Mutating a nanobody against an FCD domain-containing protein

The surface this nanobody covered was a helical face of an FCD domain-containing protein from Streptosporangiaceae, rich in aspartate and glutamate, with alanines among them and arginines nearby. All structures and binding effects here were computed predictions, not measurements.

Target sequence: MLDLYRVRRVLEGAAVRRKPSEEALTVIKEAVAEARRAAAQDDWQRVGTANIRFHQTLVSLNESPRIDEAMRQLLAELRLVFHVMENPRAFHEPFIERNLTLIGLIESGRPEEAAAYLDDYLDHAERLLIHAYEPNR

Starting nanobody: QVQLVESGGGLVQAGGSLRLSCAASGFTISDSYAAWYRQAPGKEREWVAAITSYRGTTKYADSVKGRFTISRDNAKNTVYLQMNSLKPEDTAVYYCYVNNDKKYWGQGTQVTVSA

Predicted starting complex, target first:
Amino acid sequence: MLDLYRVRRVLEGAAVRRKPSEEALTVIKEAVAEARRAAAQDDWQRVGTANIRFHQTLVSLNESPRIDEAMRQLLAELRLVFHVMENPRAFHEPFIERNLTLIGLIESGRPEEAAAYLDDYLDHAERLLIHAYEPNR
Amino acid sequence: QVQLVESGGGLVQAGGSLRLSCAASGFTISDSYAAWYRQAPGKEREWVAAITSYRGTTKYADSVKGRFTISRDNAKNTVYLQMNSLKPEDTAVYYCYVNNDKKYWGQGTQVTVSA
């Protein structure tokens, strides 16, 4: 579990430093828009699916099919964990606005600021997952 | 009462050092993202350095890497920016920023680096 976030920090950290094409930005922004629509309908499973799509699309900025496949497998593991959570809202809701902020930093061409924000983002995500997975802590 | 208060700014000659402090009151910084920004006259506010919430990972703008160090002292509820090898282009108002579900900005402290 912990190594999974180590890989995420490497792959996603590199991705947020790259300048996305207009097409890539459109796909990334649609994932956040879908998460917001799903949240408005109280559909936290769909929010989770949209957040996974956000991260897959983010990593695609590295322009490597091998990285894309590695991330796909990693996100599939996360998806299984999300499906067994008792409170999916608590886990997914905080990241909708954080994803919007991250897009804004990437779009404005602030790569080191985006990387710092992402690193903190992943600290929060990992902490929430560990807490949910090990309830007796 | 909630606030961030920066201190430690001033006038220094090129090559010198300053340590900025950002003391938080009314909330705890221990699990917070903290950053320093700066704004020179006529320029947009620019991100300088950050320290992450839980792992305490530090990040720096390219223009200050190797010269500036951000740190956090949770016992004193304070964030620091150690600025070494200062250059005239470092002249700016420096702002402390903390994010822990709410966004907090300090009032700023002036740093002036003379040739």

Numbering runs sequentially along each chain, not by an antibody scheme. Every mutation was in the binder and was made on the baseline, meaning the best design up to that point.

The first design, Y33->N in CDR1, was a large predicted loss against the starting sequence. The tyrosine had rested against target A116 and D120, and with asparagine the binder could not be placed reliably. The shorter side chain probably could not cover the same surface.

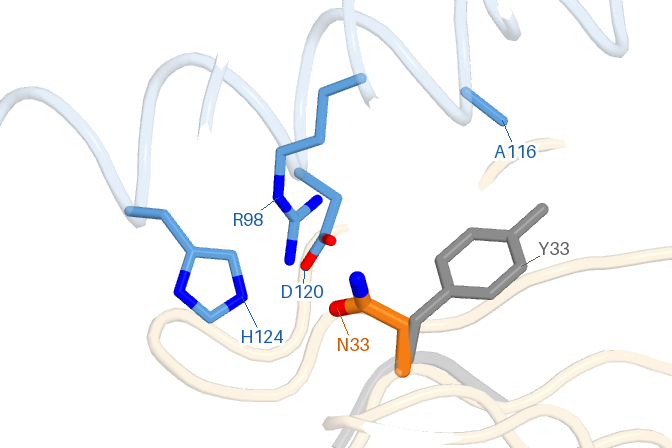
Y33->N overlaid on the earlier pose near target A116 and D120, with the old side chain gray, the new one orange and target residues blue. Only one of the repeated predictions is pictured each time, with dashes for its possible hydrogen bonds; a bond that most other predictions lack is treated as absent in the text.

With T52->R in CDR2, predicted affinity fell sharply. Threonine had sat against target D119 and D120 and hydrogen-bonded to D123. Arginine suited those acids in charge, but no dependable pose emerged, so its bulk may have been the problem.

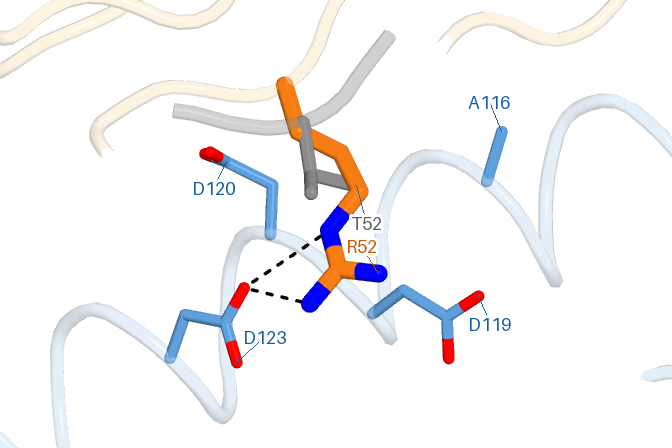
T52->R beside target A116, D119, D120 and D123.

R55->L, also in CDR2, was unfavorable for modelled binding. Arginine had formed a salt bridge and a backbone hydrogen bond with target D123, though it lay close to the like-charged target R9. The leucine variant's placement was uncertain; plausibly, a nonpolar side chain was a poor partner for the aspartate.

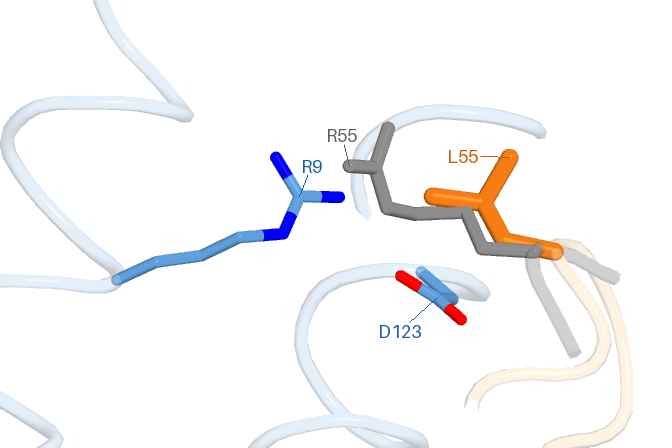
R55->L beside target R9 and D123.

The N99->E variant, in CDR3, looked like a far better binder in the prediction and became the baseline. Asparagine had made no steady contact, whereas glutamate formed a salt bridge with target R98 and both hydrogen-bonded to and leaned against Y117. Binder K103 also gained a hydrogen bond to target T101. The added reach and negative charge apparently anchored CDR3 beside the acidic patch.

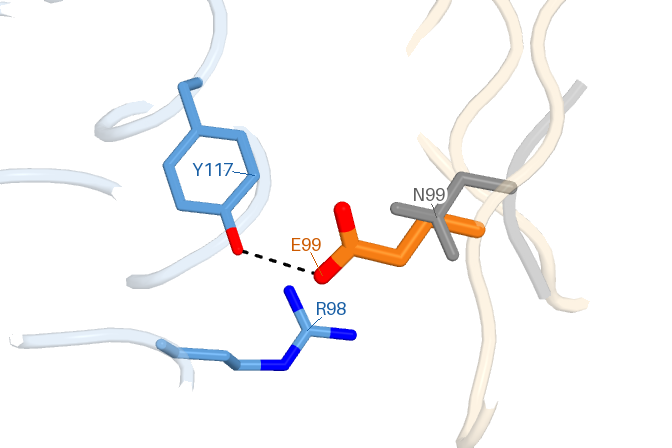
N99->E with target R98 and Y117.

The computed effect of N100->R, next along CDR3, was favorable, and it was carried forward. Asparagine had only grazed target R98, and arginine held no steady contact, so local contacts did not explain the gain. Elsewhere, binder Y54 traded target H124 for I130, and binder D62 settled against target E112.

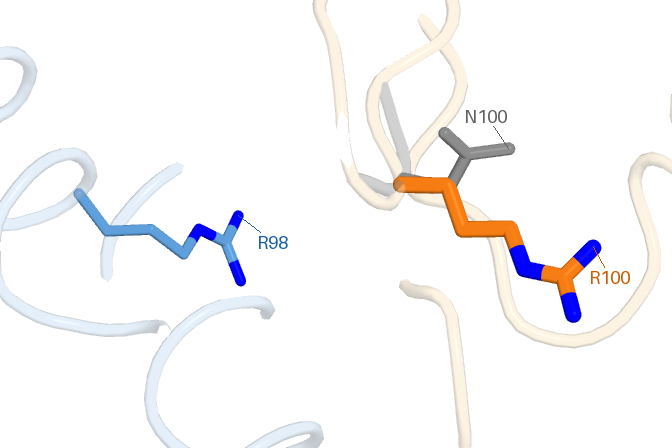
N100->R shown with target R98.

For predicted binding, Y33->I was strongly detrimental. In this baseline the tyrosine lay against target Y117 and D120, and isoleucine kept only D120. A new salt bridge from binder R55 to target E126 did not compensate. Together with the asparagine result, this suggested that the broad ring mattered more than hydrophobicity alone.

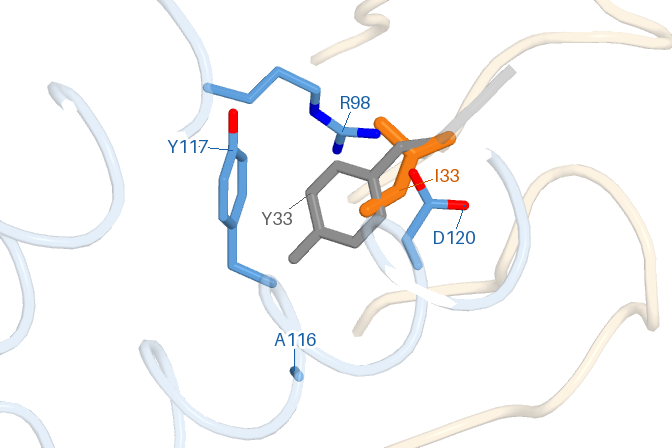
Y33->I among target R98, A116, Y117 and D120.

Y54->N/R55->K/K59->S/K103->L came out as a large predicted loss against the baseline. In CDR2, Y54 had touched target D123, R127 and I130, R55 had paired with D119 and D123, and K59 had lain against A116 and D119. In CDR3, leucine could not supply the lysine side chain's hydrogen bond to target T101. No reliable pose remained, and no single mutation could be blamed.

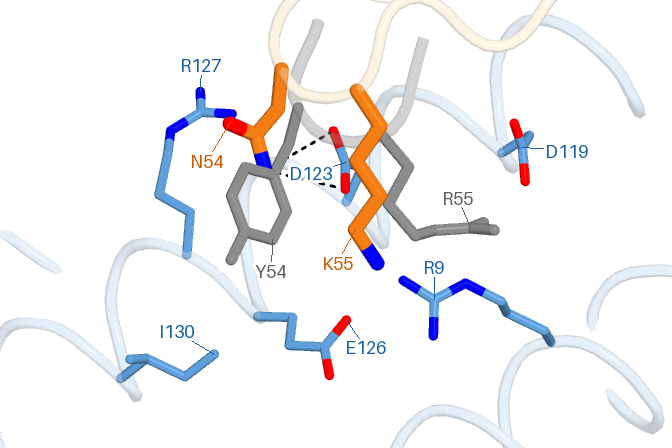
R55->K and Y54->N near target R9, D119, D123, R127 and I130.

With D31->G/S53->G/R55->S/K102->D, modelled affinity climbed, and all four entered the baseline. G53 kept the backbone hydrogen bond to target D120. S55 gave up arginine's salt bridges but hydrogen-bonded to target D123, with no positive charge left there to oppose R9. Binder K59 gained a salt bridge to target D119 and contact with A115. In CDR1, G31 lost a salt bridge to target R127, while CDR3 position 102 had no steady contact before or after. Relief of repulsion may have helped, but the mutations were not tested separately.

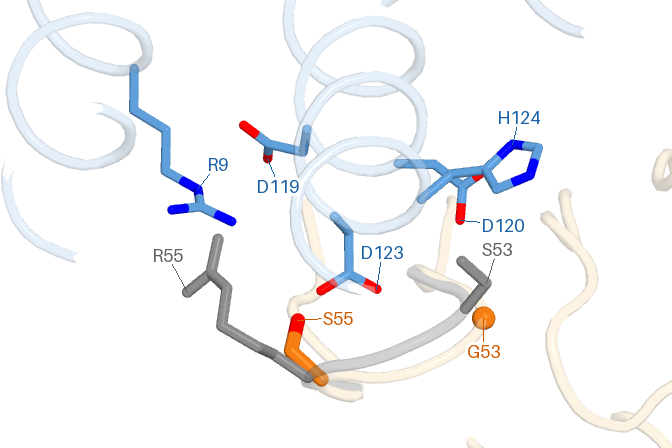
R55->S and S53->G near target R9, D119, D120 and D123.

T52->R, retried on this baseline, was highly unfavorable for predicted binding. This time arginine did form salt bridges with target D119 and D123, both of which threonine had touched. However, it approached target R9, and binder Y54 and S55 lost their backbone hydrogen bonds to D123. The charge pairs seemed to come at the cost of the loop's close fit.

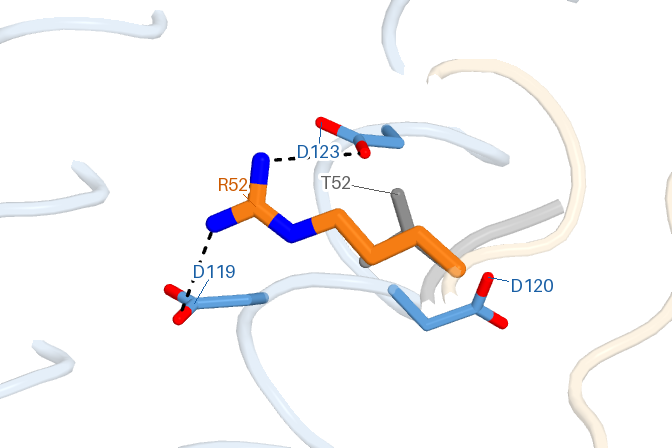
T52->R with target D119, D120 and D123.

The Y33->S/Y54->F/S55->D/K59->G variant was modelled as a much worse binder, with no trustworthy pose. It removed the ring that met target Y117 and D120, deleted the lysine paired with D119, and put an acid where serine had bonded to D123. Any of these could have hurt, and the effect of losing the Y54 hydroxyl could not be separated out.

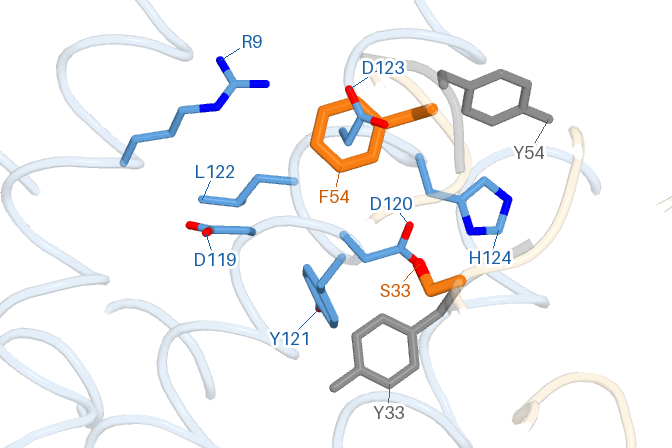
Y54->F and Y33->S overlaid on the earlier pose near target D119, D120, D123 and H124.

The computed effect of Y54->K/S55->P/T57->S/K103->R was strongly unfavorable. K54 still touched target D123 but lacked tyrosine's contacts with H124 and R127. Proline, which has no backbone NH to donate, lost serine's hydrogen bonds to D123. S57 gained a hydrogen bond to target D119, and R103 bonded to the backbone of target E97 as well as to T101, but these additions evidently fell short.

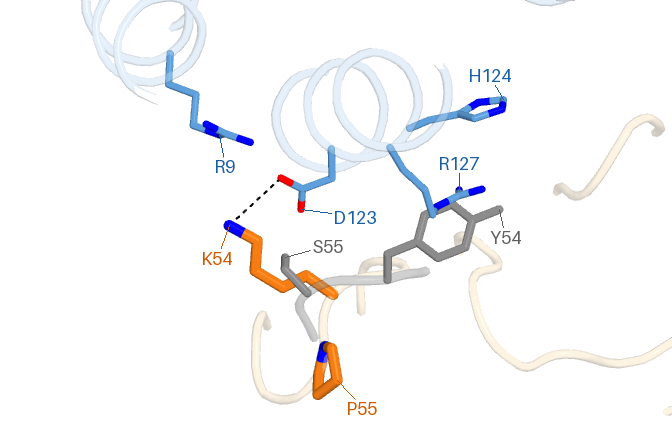
Y54->K and S55->P with target R9, D123, H124 and R127.

For modelled binding, E99->V was severely detrimental. Valine kept none of glutamate's interactions with target R98 and Y117, and the pose shifted, with binder T52 leaving target D123 and binder K59 leaving A115. This supported reading the carboxylate as an anchor for the wider interface.

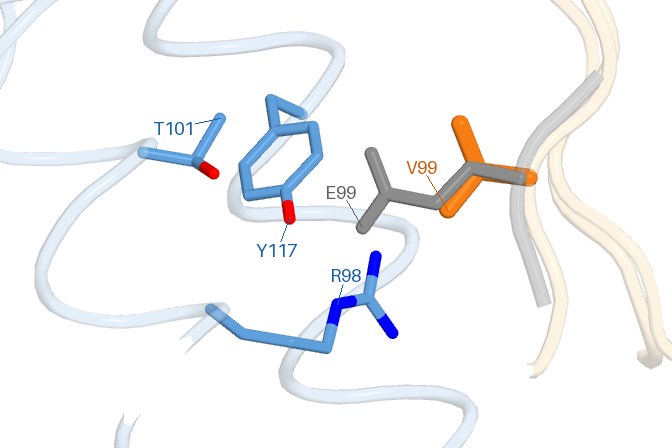
E99->V with target R98, T101 and Y117.

The predicted outcome for T52->A/Y54->W/K59->P/K103->H was a heavy loss, and the binder's position became uncertain. The original residues had contacted the target's aspartates, H124, R127 and T101. Proline removed the charge paired with target D119 and may have distorted the backbone, although the other changes could have mattered as much.

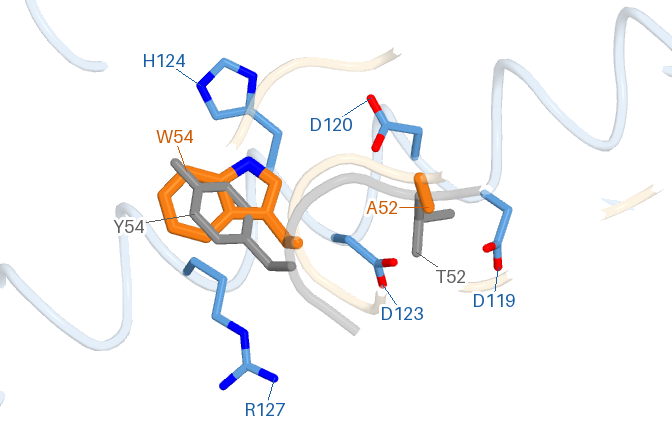
Y54->W and T52->A near target D119, D120, D123, H124 and R127.

With T52->H, expected affinity dropped steeply. Histidine stayed against target D119 and D120 and hydrogen-bonded to the backbone of A116 and D120, but lacked threonine's contact with D123. Binder Y54 and S55 also lost some of their hold on that aspartate. As with arginine, a larger residue appeared to make its own bonds at its neighbors' expense.

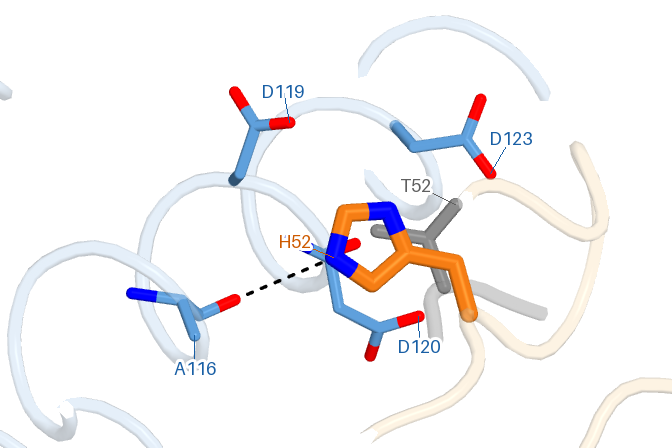
T52->H beside target A116, D119, D120 and D123.

T57->S alone was neutral for predicted binding, so the baseline kept threonine. Both residues only brushed target D119, suggesting that the methyl group at this CDR2 position contributed little.

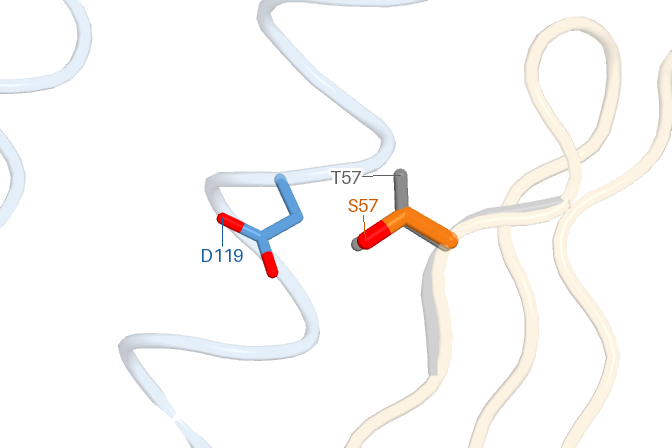
T57->S beside target D119.

The T52->H/G53->K/T57->K/E99->W variant looked far worse than the baseline in the prediction and had no reliable placement. It included the histidine that had fared badly alone and removed the glutamate paired with target R98. Lysines at positions that had faced target D120 and D119 did not rescue it, despite their complementary charge.

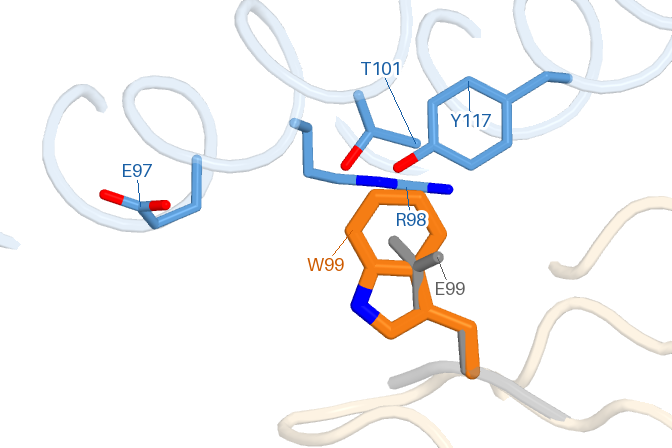
E99->W overlaid on the earlier pose near target E97, R98, T101 and Y117.

The computed effect of Y54->Q was very unfavorable. Glutamine still touched target D123 and R127, but the contact with H124 and the backbone hydrogen bond to D123 disappeared, as did binder T52's contact with D123. The rigid ring had probably helped seat the loop in a way a flexible amide could not.

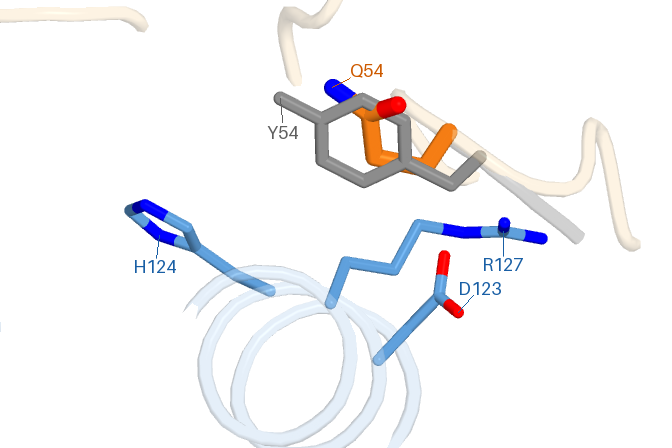
Y54->Q with target D123, H124 and R127.

The best design overall carried D31->G/S53->G/R55->S/N99->E/N100->R/K102->D. It was predicted to bind far better than the start, with a confidently modelled interface.

Final sequence: QVQLVESGGGLVQAGGSLRLSCAASGFTISGSYAAWYRQAPGKEREWVAAITGYSGTTKYADSVKGRFTISRDNAKNTVYLQMNSLKPEDTAVYYCYVERDDKYWGQGTQVTVSA

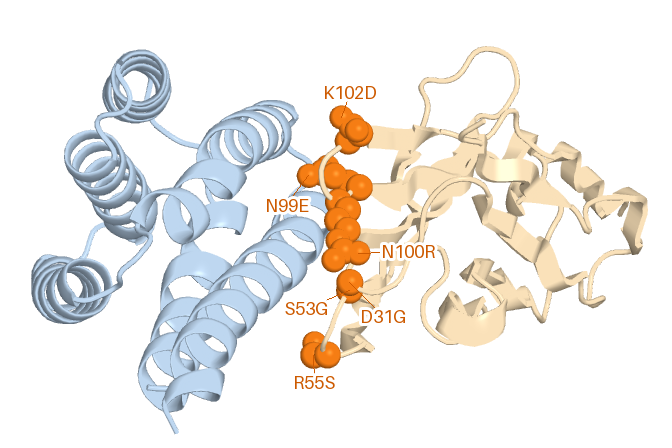
The final complex, with the target pale blue, the binder pale orange and side chains that differ from the start as orange spheres.

For this target, the predictions favored a glutamate at binder position 99 to engage target R98 and Y117, and tyrosines at 33 and 54 to cover the helix from Y117 to R127. They favored a compact CDR2, with T52, G53 and S55, whose backbone could hydrogen-bond to target D120 and D123. Binder K59 paired with target D119 and binder K103 with T101, though neither was mutated alone. Framework Y37 and W47, never varied, covered the region around target E113.

The predictions argued against removing either CDR tyrosine ring, replacing the glutamate with a hydrophobic residue, or putting a bulky side chain at 52. Even on this acidic face, added positive charge was no dependable route to better predicted binding, and preserving the close fit of CDR2 appeared to matter more.